# A minibinder interface on the Rhizoctonia solani WW domain-containing oxidoreductase

This site on the WW domain-containing oxidoreductase of Rhizoctonia solani posed a problem of mixed chemistry. A binder had to cover leucine, valine and tyrosine side chains on the target's helices while accommodating nearby serines, aspartates and a lysine, which are costly to bury without polar partners. All structures and binding effects described here were computed, and none was measured experimentally.

Target sequence: MLANDFIAPFSKMAMPVADLSGKTAIITGANSGIGLEVARALAGIGDHIILACRNKARGEEAKRQIVESTGNLKVEVEILDCASFASAHAFLGRWSERKEKEVDILVNNAGASTATVSFTEDRYEQTYQSNHLSHVLLTHALLNSGCIAPNGRIVSVSSSLSYTSDPLSKINTGNSDVLAKFDNQVGVKLSLDDVLQLYSRSKAAQVVWSMALQHQLSAIEGWKDITVHSCSPGVI

Starting 70-residue minibinder: DRLFRFRYRGFDRELSREEIRFLFKIFANRVRSSGGVSPEIKEEFYEFASRTIDDPDEFMSILFEYIEEN

The predicted pose of the binder on its target:
Amino acid sequence: MLANDFIAPFSKMAMPVADLSGKTAIITGANSGIGLEVARALAGIGDHIILACRNKARGEEAKRQIVESTGNLKVEVEILDCASFASAHAFLGRWSERKEKEVDILVNNAGASTATVSFTEDRYEQTYQSNHLSHVLLTHALLNSGCIAPNGRIVSVSSSLSYTSDPLSKINTGNSDVLAKFDNQVGVKLSLDDVLQLYSRSKAAQVVWSMALQHQLSAIEGWKDITVHSCSPGVI
Amino acid sequence: DRLFRFRYRGFDRELSREEIRFLFKIFANRVRSSGGVSPEIKEEFYEFASRTIDDPDEFMSILFEYIEEN
């Protein structure tokens, strides 16, 4: 299994093993796949883990697996549906009520694709919102409320398929050039090529946004020690 | 682990295991949205794999096993 090759950078990102007690990590889409393995690795070195999942039952199962394999009981499930800004705001509202609000590691991992032309209740194309826009909202809200630790780490899980994307200059609000040929009809089946283009664009946006955010944070005194990265499975 | 070379829109290298799983999820979603595996779906999938994957028959065999399990 090559999952260990992908997880190893996150384990090293979580600092030396001996001193990660008291650190808090939020992982989006943590109920399966790479998100689950990142969460397991961070839990294994003693972090307090927030599994931000859209499905509560799947999140609780992921929690059970992590506790079983690591012995770390500091694992919590929170509801976050990245296809919904309302869900993101509700998560942020609950976060703001916590006694301990500091986030040392934010892993923007949740990702999806659709088989049909789909728009969210927020009127964005669903793959783009789920994979990118909701993570932007979450990250900036946590930054602006002072929740990201001064030396915190923000990581976006992208894909090397991002390099197959058309230039991002063609992305527009509510109507990408891939979708223009469908005349905004909801439910029309996407070709496999179209699905890959919508996915690849969302992942390319994560890469570009991460670079821009790192640049902006480095210029701000209170945020200059925060790091922002993107990484792709199979590319270290 | 099984590796497949993927040639698509300038991308030309072996896929990671996670990239293969992602492609499998895309194909599986297509099957679900179409109500199941049909000759038309199989032909669509083989057409795509034949122009993008270096061993399309083996890729498709493993894919349909994945779809059956999920």

The starting binder laid two strands against target Leu161 and Thr164, while its helix 1 ran from target Ile34 and Pro233 to Lys189. Its helix 2 met target Leu192, Asp193 and Leu196. Each trial applied replacements chosen by a script to the current lead, the best design up to that point, and was compared with it.

## Along helix 1

Trial 1 made the replacement F22Q, and predicted affinity decreased sharply. Binder Phe22, in helix 1, had rested against target Leu161 and Tyr199. With glutamine the binder could not be placed reliably, so its new contacts were unknown. A flexible polar amide was probably a poor match for this hydrophobic patch.

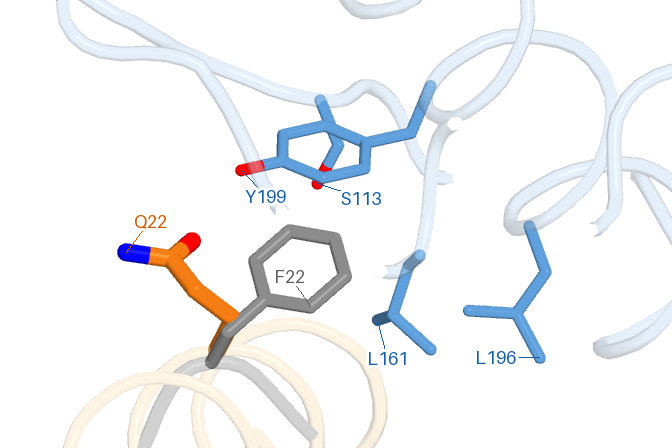
F22Q laid onto the earlier pose near target Leu161 and Tyr199, with the old side chain gray, the new one orange and target residues blue. Dashes in these pictures mark polar contacts in a single prediction; the description keeps to bonds found in a majority of the models.

In trial 2, F27L left predicted affinity about the same. Leucine kept this helix 1 position against target Leu192, apparently an adequate nonpolar substitute. Elsewhere, binder Leu23 left target Leu196, binder Ile26 left target Val195, and binder Tyr8 lost its hydrogen bond to the target Asp193 backbone.

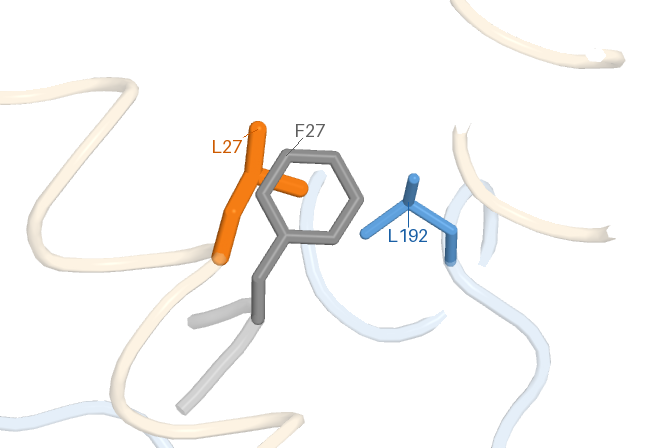
F27L beside target Leu192.

Trial 3 combined E18L and I26T, both in helix 1, and came out level in the prediction. Binder Leu18 lay against target Ile34 and Pro233, as glutamate had. The smaller binder Thr26 kept target Val195 but gave up Leu196, which binder Phe22 now reached, possibly compensating.

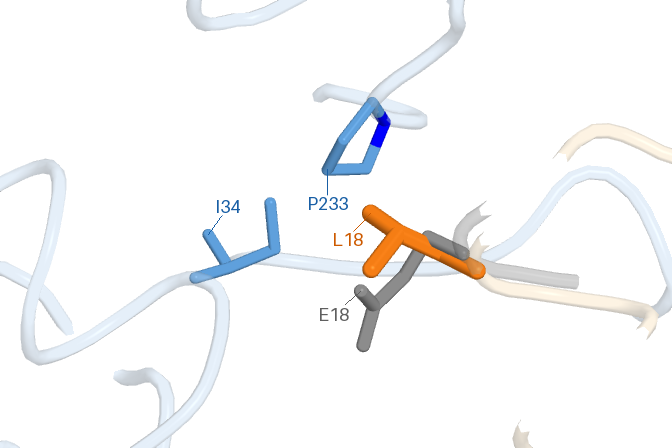
E18L with target Ile34 and Pro233.

With I26K in trial 4, predicted affinity held steady. Isoleucine had touched target Val195 and Leu196, whereas lysine lay against target Tyr199 and hydrogen-bonded to Ser113. Its long hydrocarbon stem and charged tip may have suited this border between nonpolar and polar surface. Binder Tyr8 also traded a hydrogen bond to target Asp193 for one to Gln197.

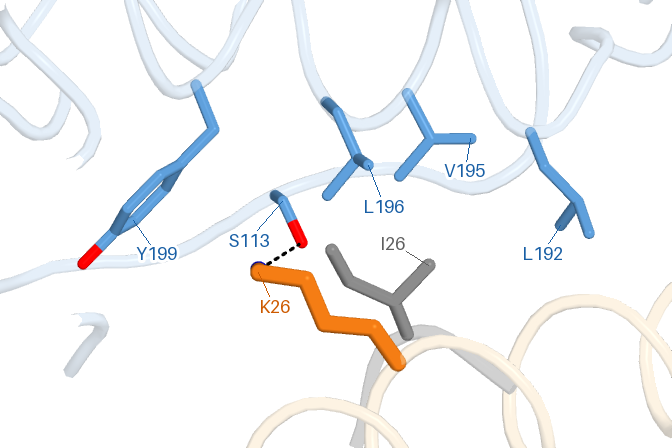
I26K among target Ser113, Val195, Leu196 and Tyr199.

Trial 5 introduced F22V, with no appreciable change in predicted affinity. Valine retained the ring's contacts with target Leu161 and Tyr199, although binder Ser34 lost its hydrogen bond to target Lys189. Set beside the glutamine result, this suggested that a compact nonpolar side chain could stand in for the aromatic ring.

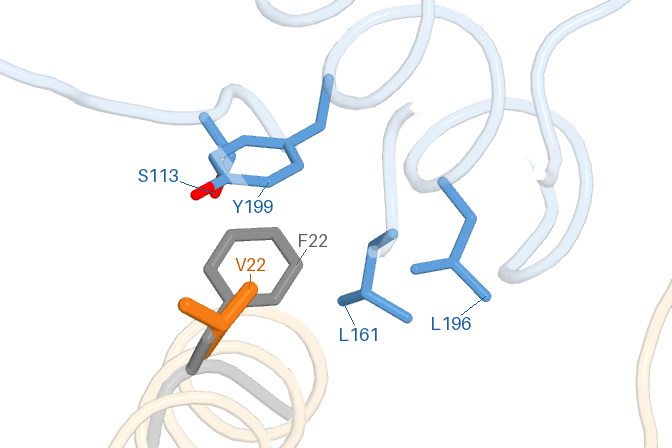
F22V near target Leu161 and Tyr199.

E18L alone, in trial 6, finished even with the current lead in the prediction. Leucine kept target Pro233 but lost Ile34, and binder Leu23 and Ile26 drew away from target Leu196. As in trial 3, removing the charge beside these nonpolar residues brought no evident benefit.

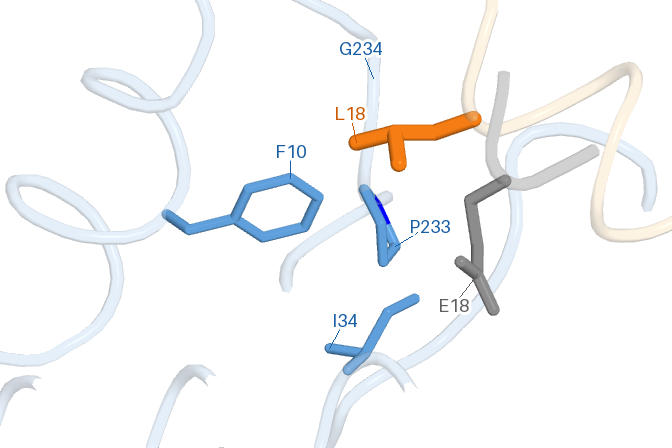
E18L with target Phe10, Ile34, Pro233 and Gly234.

Trial 7 tested E19T in helix 1, and predicted affinity was essentially unchanged. Glutamate's hydrogen bond to target Ser160 gave way to threonine's contact with target Leu161, and binder Arg13 also lost its bond to that serine. The new packing may have offset the polar losses.

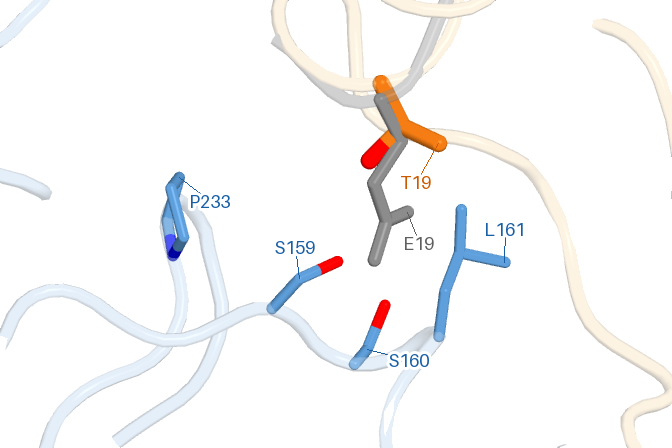
E19T beside target Ser160 and Leu161.

S34Q made little difference to predicted affinity in trial 8. Binder Ser34, at the end of helix 1, had hydrogen-bonded to target Lys189, which the longer glutamine only grazed. That bond seemed to contribute little, as is common where water competes for polar groups.

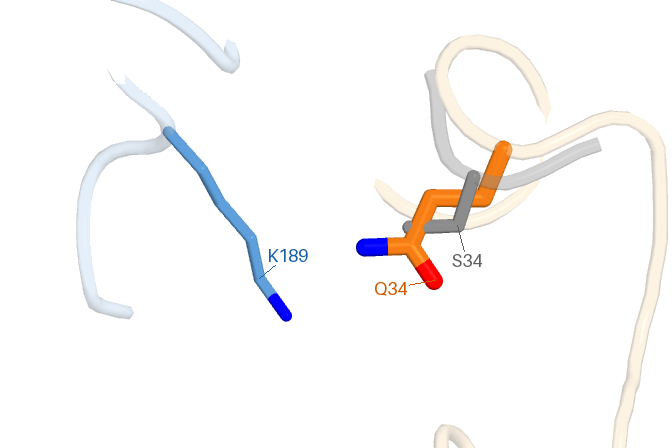
S34Q next to target Lys189.

In trial 9, R21A also came out level in the prediction. Neither arginine nor alanine at this helix 1 position made lasting contact with the target, which probably explained the indifference. No replacement so far was carried forward, and the starting design remained the current lead.

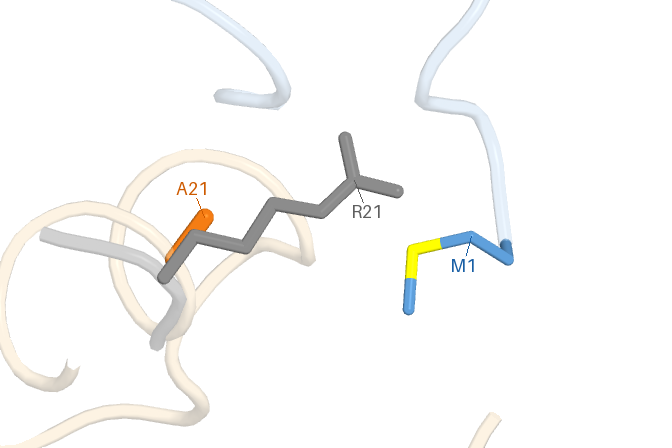
R21A shown with target Met1.

## Helix 2 and the end of helix 1

Trial 10 placed E44F in helix 2, and predicted affinity decreased. Binder Glu44 had only brushed target Leu192. Phenylalanine settled against it, but neighboring binder Phe45 lost its own contact with that leucine, and binder Leu23 left target Leu196. The new ring appeared to compete with existing packing, and it was not kept.

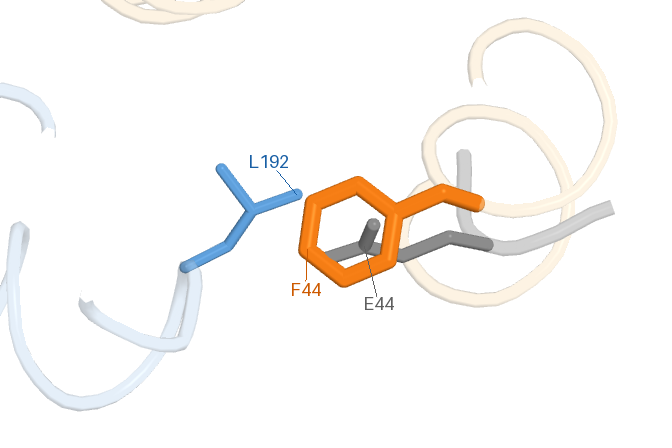
E44F beside target Leu192.

E44Y, in trial 11, left predicted affinity about where it had been. Tyrosine also leaned on target Leu192 but added a hydrogen bond to its backbone, and binder Phe45 kept its contact. Either difference could explain why this ring was tolerated here. The current lead retained glutamate.

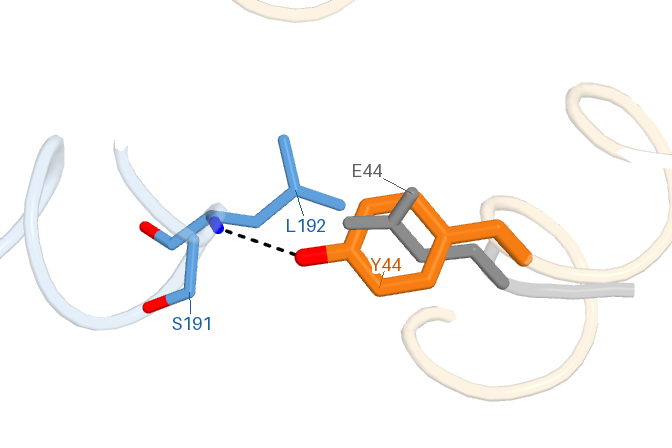
E44Y with target Ser191 and Leu192.

Trial 12 made the replacement R30F, and predicted affinity increased greatly. Binder Arg30, late in helix 1, had lain along target Lys189 and hydrogen-bonded to the Leu190 backbone. Phenylalanine instead nestled against target Ala115, Leu192 and Val195, and covering this nonpolar cluster probably outweighed the lost bond.

Contacts shifted along the helix as well, with binder Phe22, Ile26 and Phe27 reaching target Pro233, Tyr199 and Leu196, respectively. The binder's strands gave up some interactions, including the hydrogen bond from Arg13 to target Ser160. This variant became the current lead.

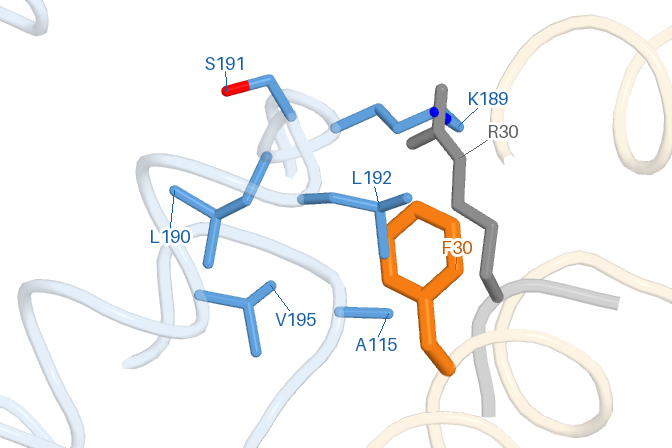
R30F among target Ala115, Lys189, Leu190, Leu192 and Val195.

With S34N, trial 13 came out ahead in the prediction. In the current lead, binder Ser34 had only skimmed target Ala115 and Lys189, whereas asparagine sat against the lysine. Its short amide may have fitted the gap better than serine or glutamine, although glutamine had been tried only before R30F. S34N was carried forward alongside R30F.

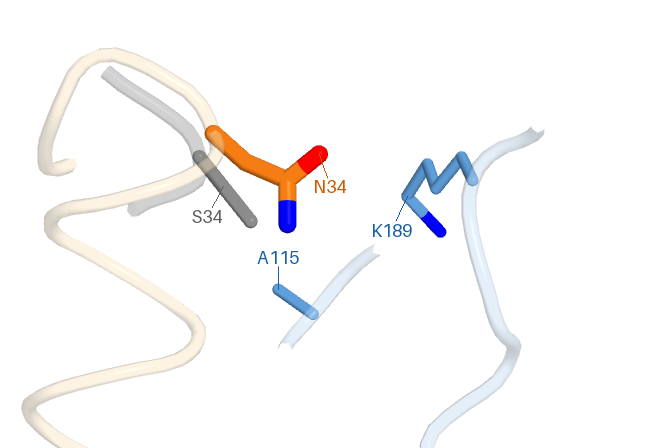
S34N near target Ala115 and Lys189.

Trial 14 applied E44Y to this current lead, and it came out far behind in the prediction. Binder Glu44 had by now formed a salt bridge with target Lys189 while resting on Leu192. Tyrosine repeated its earlier packing and backbone hydrogen bond at target Leu192, but the salt bridge vanished and binder Phe30 lost target Ala115. The once neutral replacement probably became costly because glutamate had acquired a role, and Glu44 stayed.

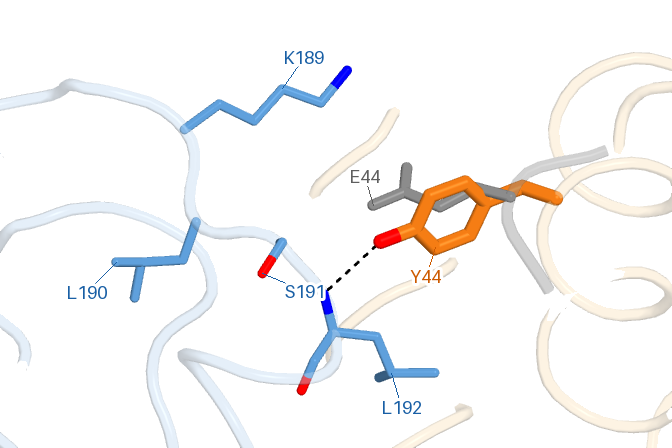
E44Y with target Lys189, Leu190, Ser191 and Leu192.

## The body of helix 1 and strand 2

Trial 15 paired E19D with F22T, and predicted affinity increased. The shorter binder Asp19 preserved the hydrogen bond to target Ser160. Binder Phe22 had by then shifted to target Ile34 and Pro233, whereas Thr22 met target Tyr199, and binder Leu23 gained contact with target Leu161.

Smaller side chains may have let the helix seat more closely. Threonine resembles valine in shape and offers a methyl group, which could explain why it was accommodated where glutamine had not been. Neither replacement was tried alone, so the credit belonged to the pair, and both entered the current lead.

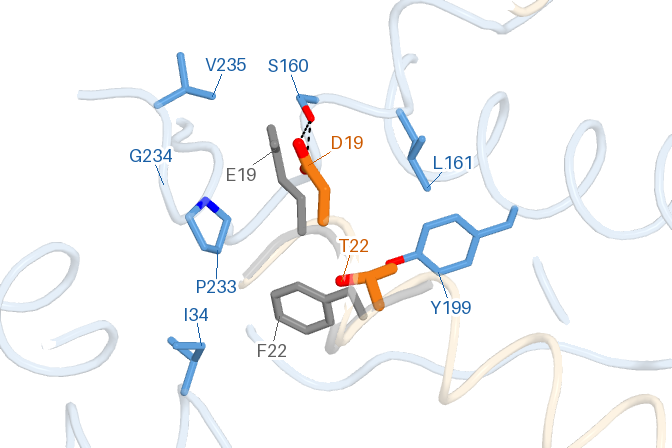
E19D and F22T near target Ile34, Ser160, Leu161, Tyr199 and Pro233.

In trial 16, L23Q brought a large decrease in predicted affinity. Binder Leu23, in the middle of helix 1, had rested on target Leu161, while glutamine made only glancing contact with target Pro233, Val235 and Ile236. Binder Glu18 lost target Ile34 and Pro233, and binder Asp19 lost its bond to target Ser160. Removing a hydrophobic anchor seemed to unsettle this stretch of helix, and leucine was retained.

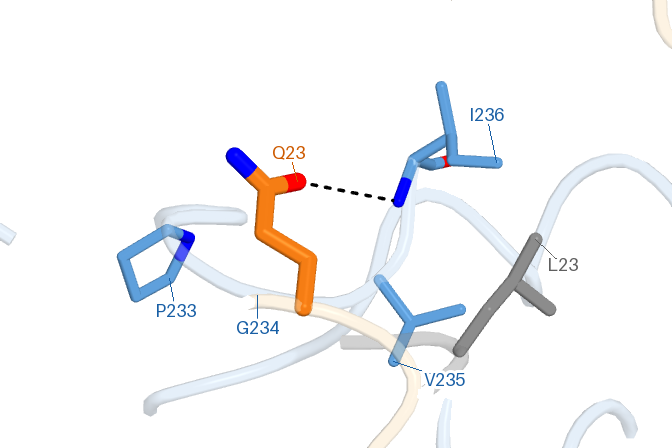
L23Q near target Pro233, Val235 and Ile236, with the old binder laid onto the new pose.

Trial 17 joined R13Y in strand 2 with N29Q in helix 1 and came out behind in the prediction. Binder Arg13 had grazed target Val235, and tyrosine sat just as loosely by target Ser160, Leu161 and Thr164. Binder Asn29 had hydrogen-bonded to the target Ser113 backbone, whereas glutamine merely brushed that residue. Binder Arg9, Phe11 and Glu18 also lost some packing, although Phe11 gained target Tyr163. The decrease could not be assigned to either replacement, and neither was kept.

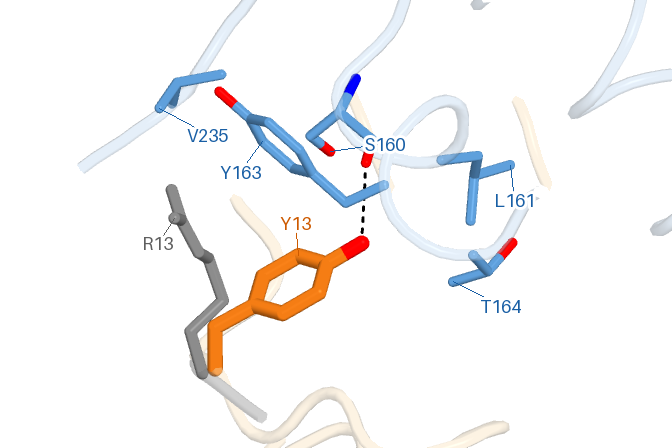
R13Y with target Ser160, Leu161, Thr164 and Val235.

With F27I in trial 18, predicted affinity decreased steeply. Binder Phe27 had spanned target Leu192 and Leu196, but isoleucine reached only Leu192. Binder Phe30 lost target Lys189 and Leu192, and the salt bridge from binder Glu44 broke, while new contacts elsewhere did not compensate. Isoleucine's shorter reach and branching near the backbone may have disturbed the whole cluster. Leucine had been tolerated only in the starting design, so shape and context could not be separated. Phe27 stayed.

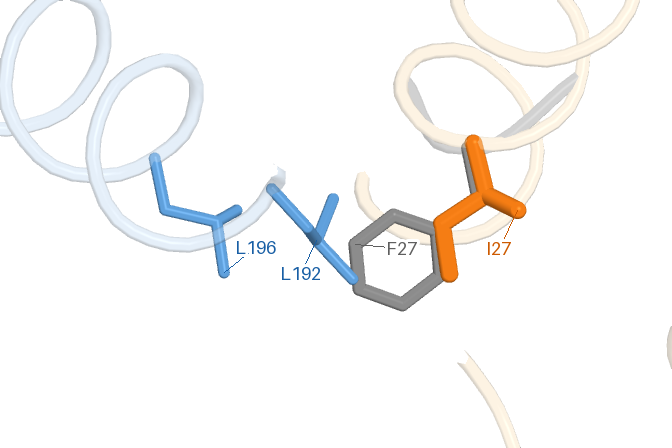
F27I beside target Leu192 and Leu196.

## The interface as a whole

The best design overall came from trial 15 and carried E19D, F22T, R30F and S34N. It came out far ahead of the start in the prediction, with a confidently modelled interface.

Final sequence: DRLFRFRYRGFDRELSREDIRTLFKIFANFVRSNGGVSPEIKEEFYEFASRTIDDPDEFMSILFEYIEEN

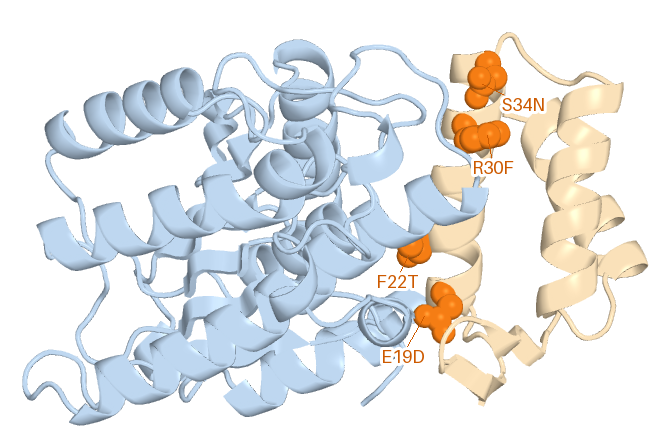
The final complex, with the target pale blue, the binder pale orange and side chains that differ from the start as orange spheres.

The predictions favored a hydrophobic center, with binder Phe30 over target Ala115, Leu192 and Val195, binder Phe27 across target Leu192 and Leu196, and binder Leu23 on target Leu161. Binder Phe6, Tyr8, Phe11, Phe45 and Phe48 supplied further aromatic packing but were never varied, nor were the salt bridges from binder Arg9 and Arg51 to target Asp166 and Asp193.

Around that center, the predictions favored binder Asn34 and an acidic Glu44 beside target Lys189, and the compact binder pair Asp19 and Thr22 facing target Ser160 and Tyr199. Binder positions 18, 21 and 26 tolerated the replacements tried in the starting design. The binder changes to avoid, on the computed evidence, were glutamine at 22 or 23, isoleucine at 27, Tyr13 combined with Gln29, and an aromatic ring at 44 where it displaced neighboring packing or a salt bridge.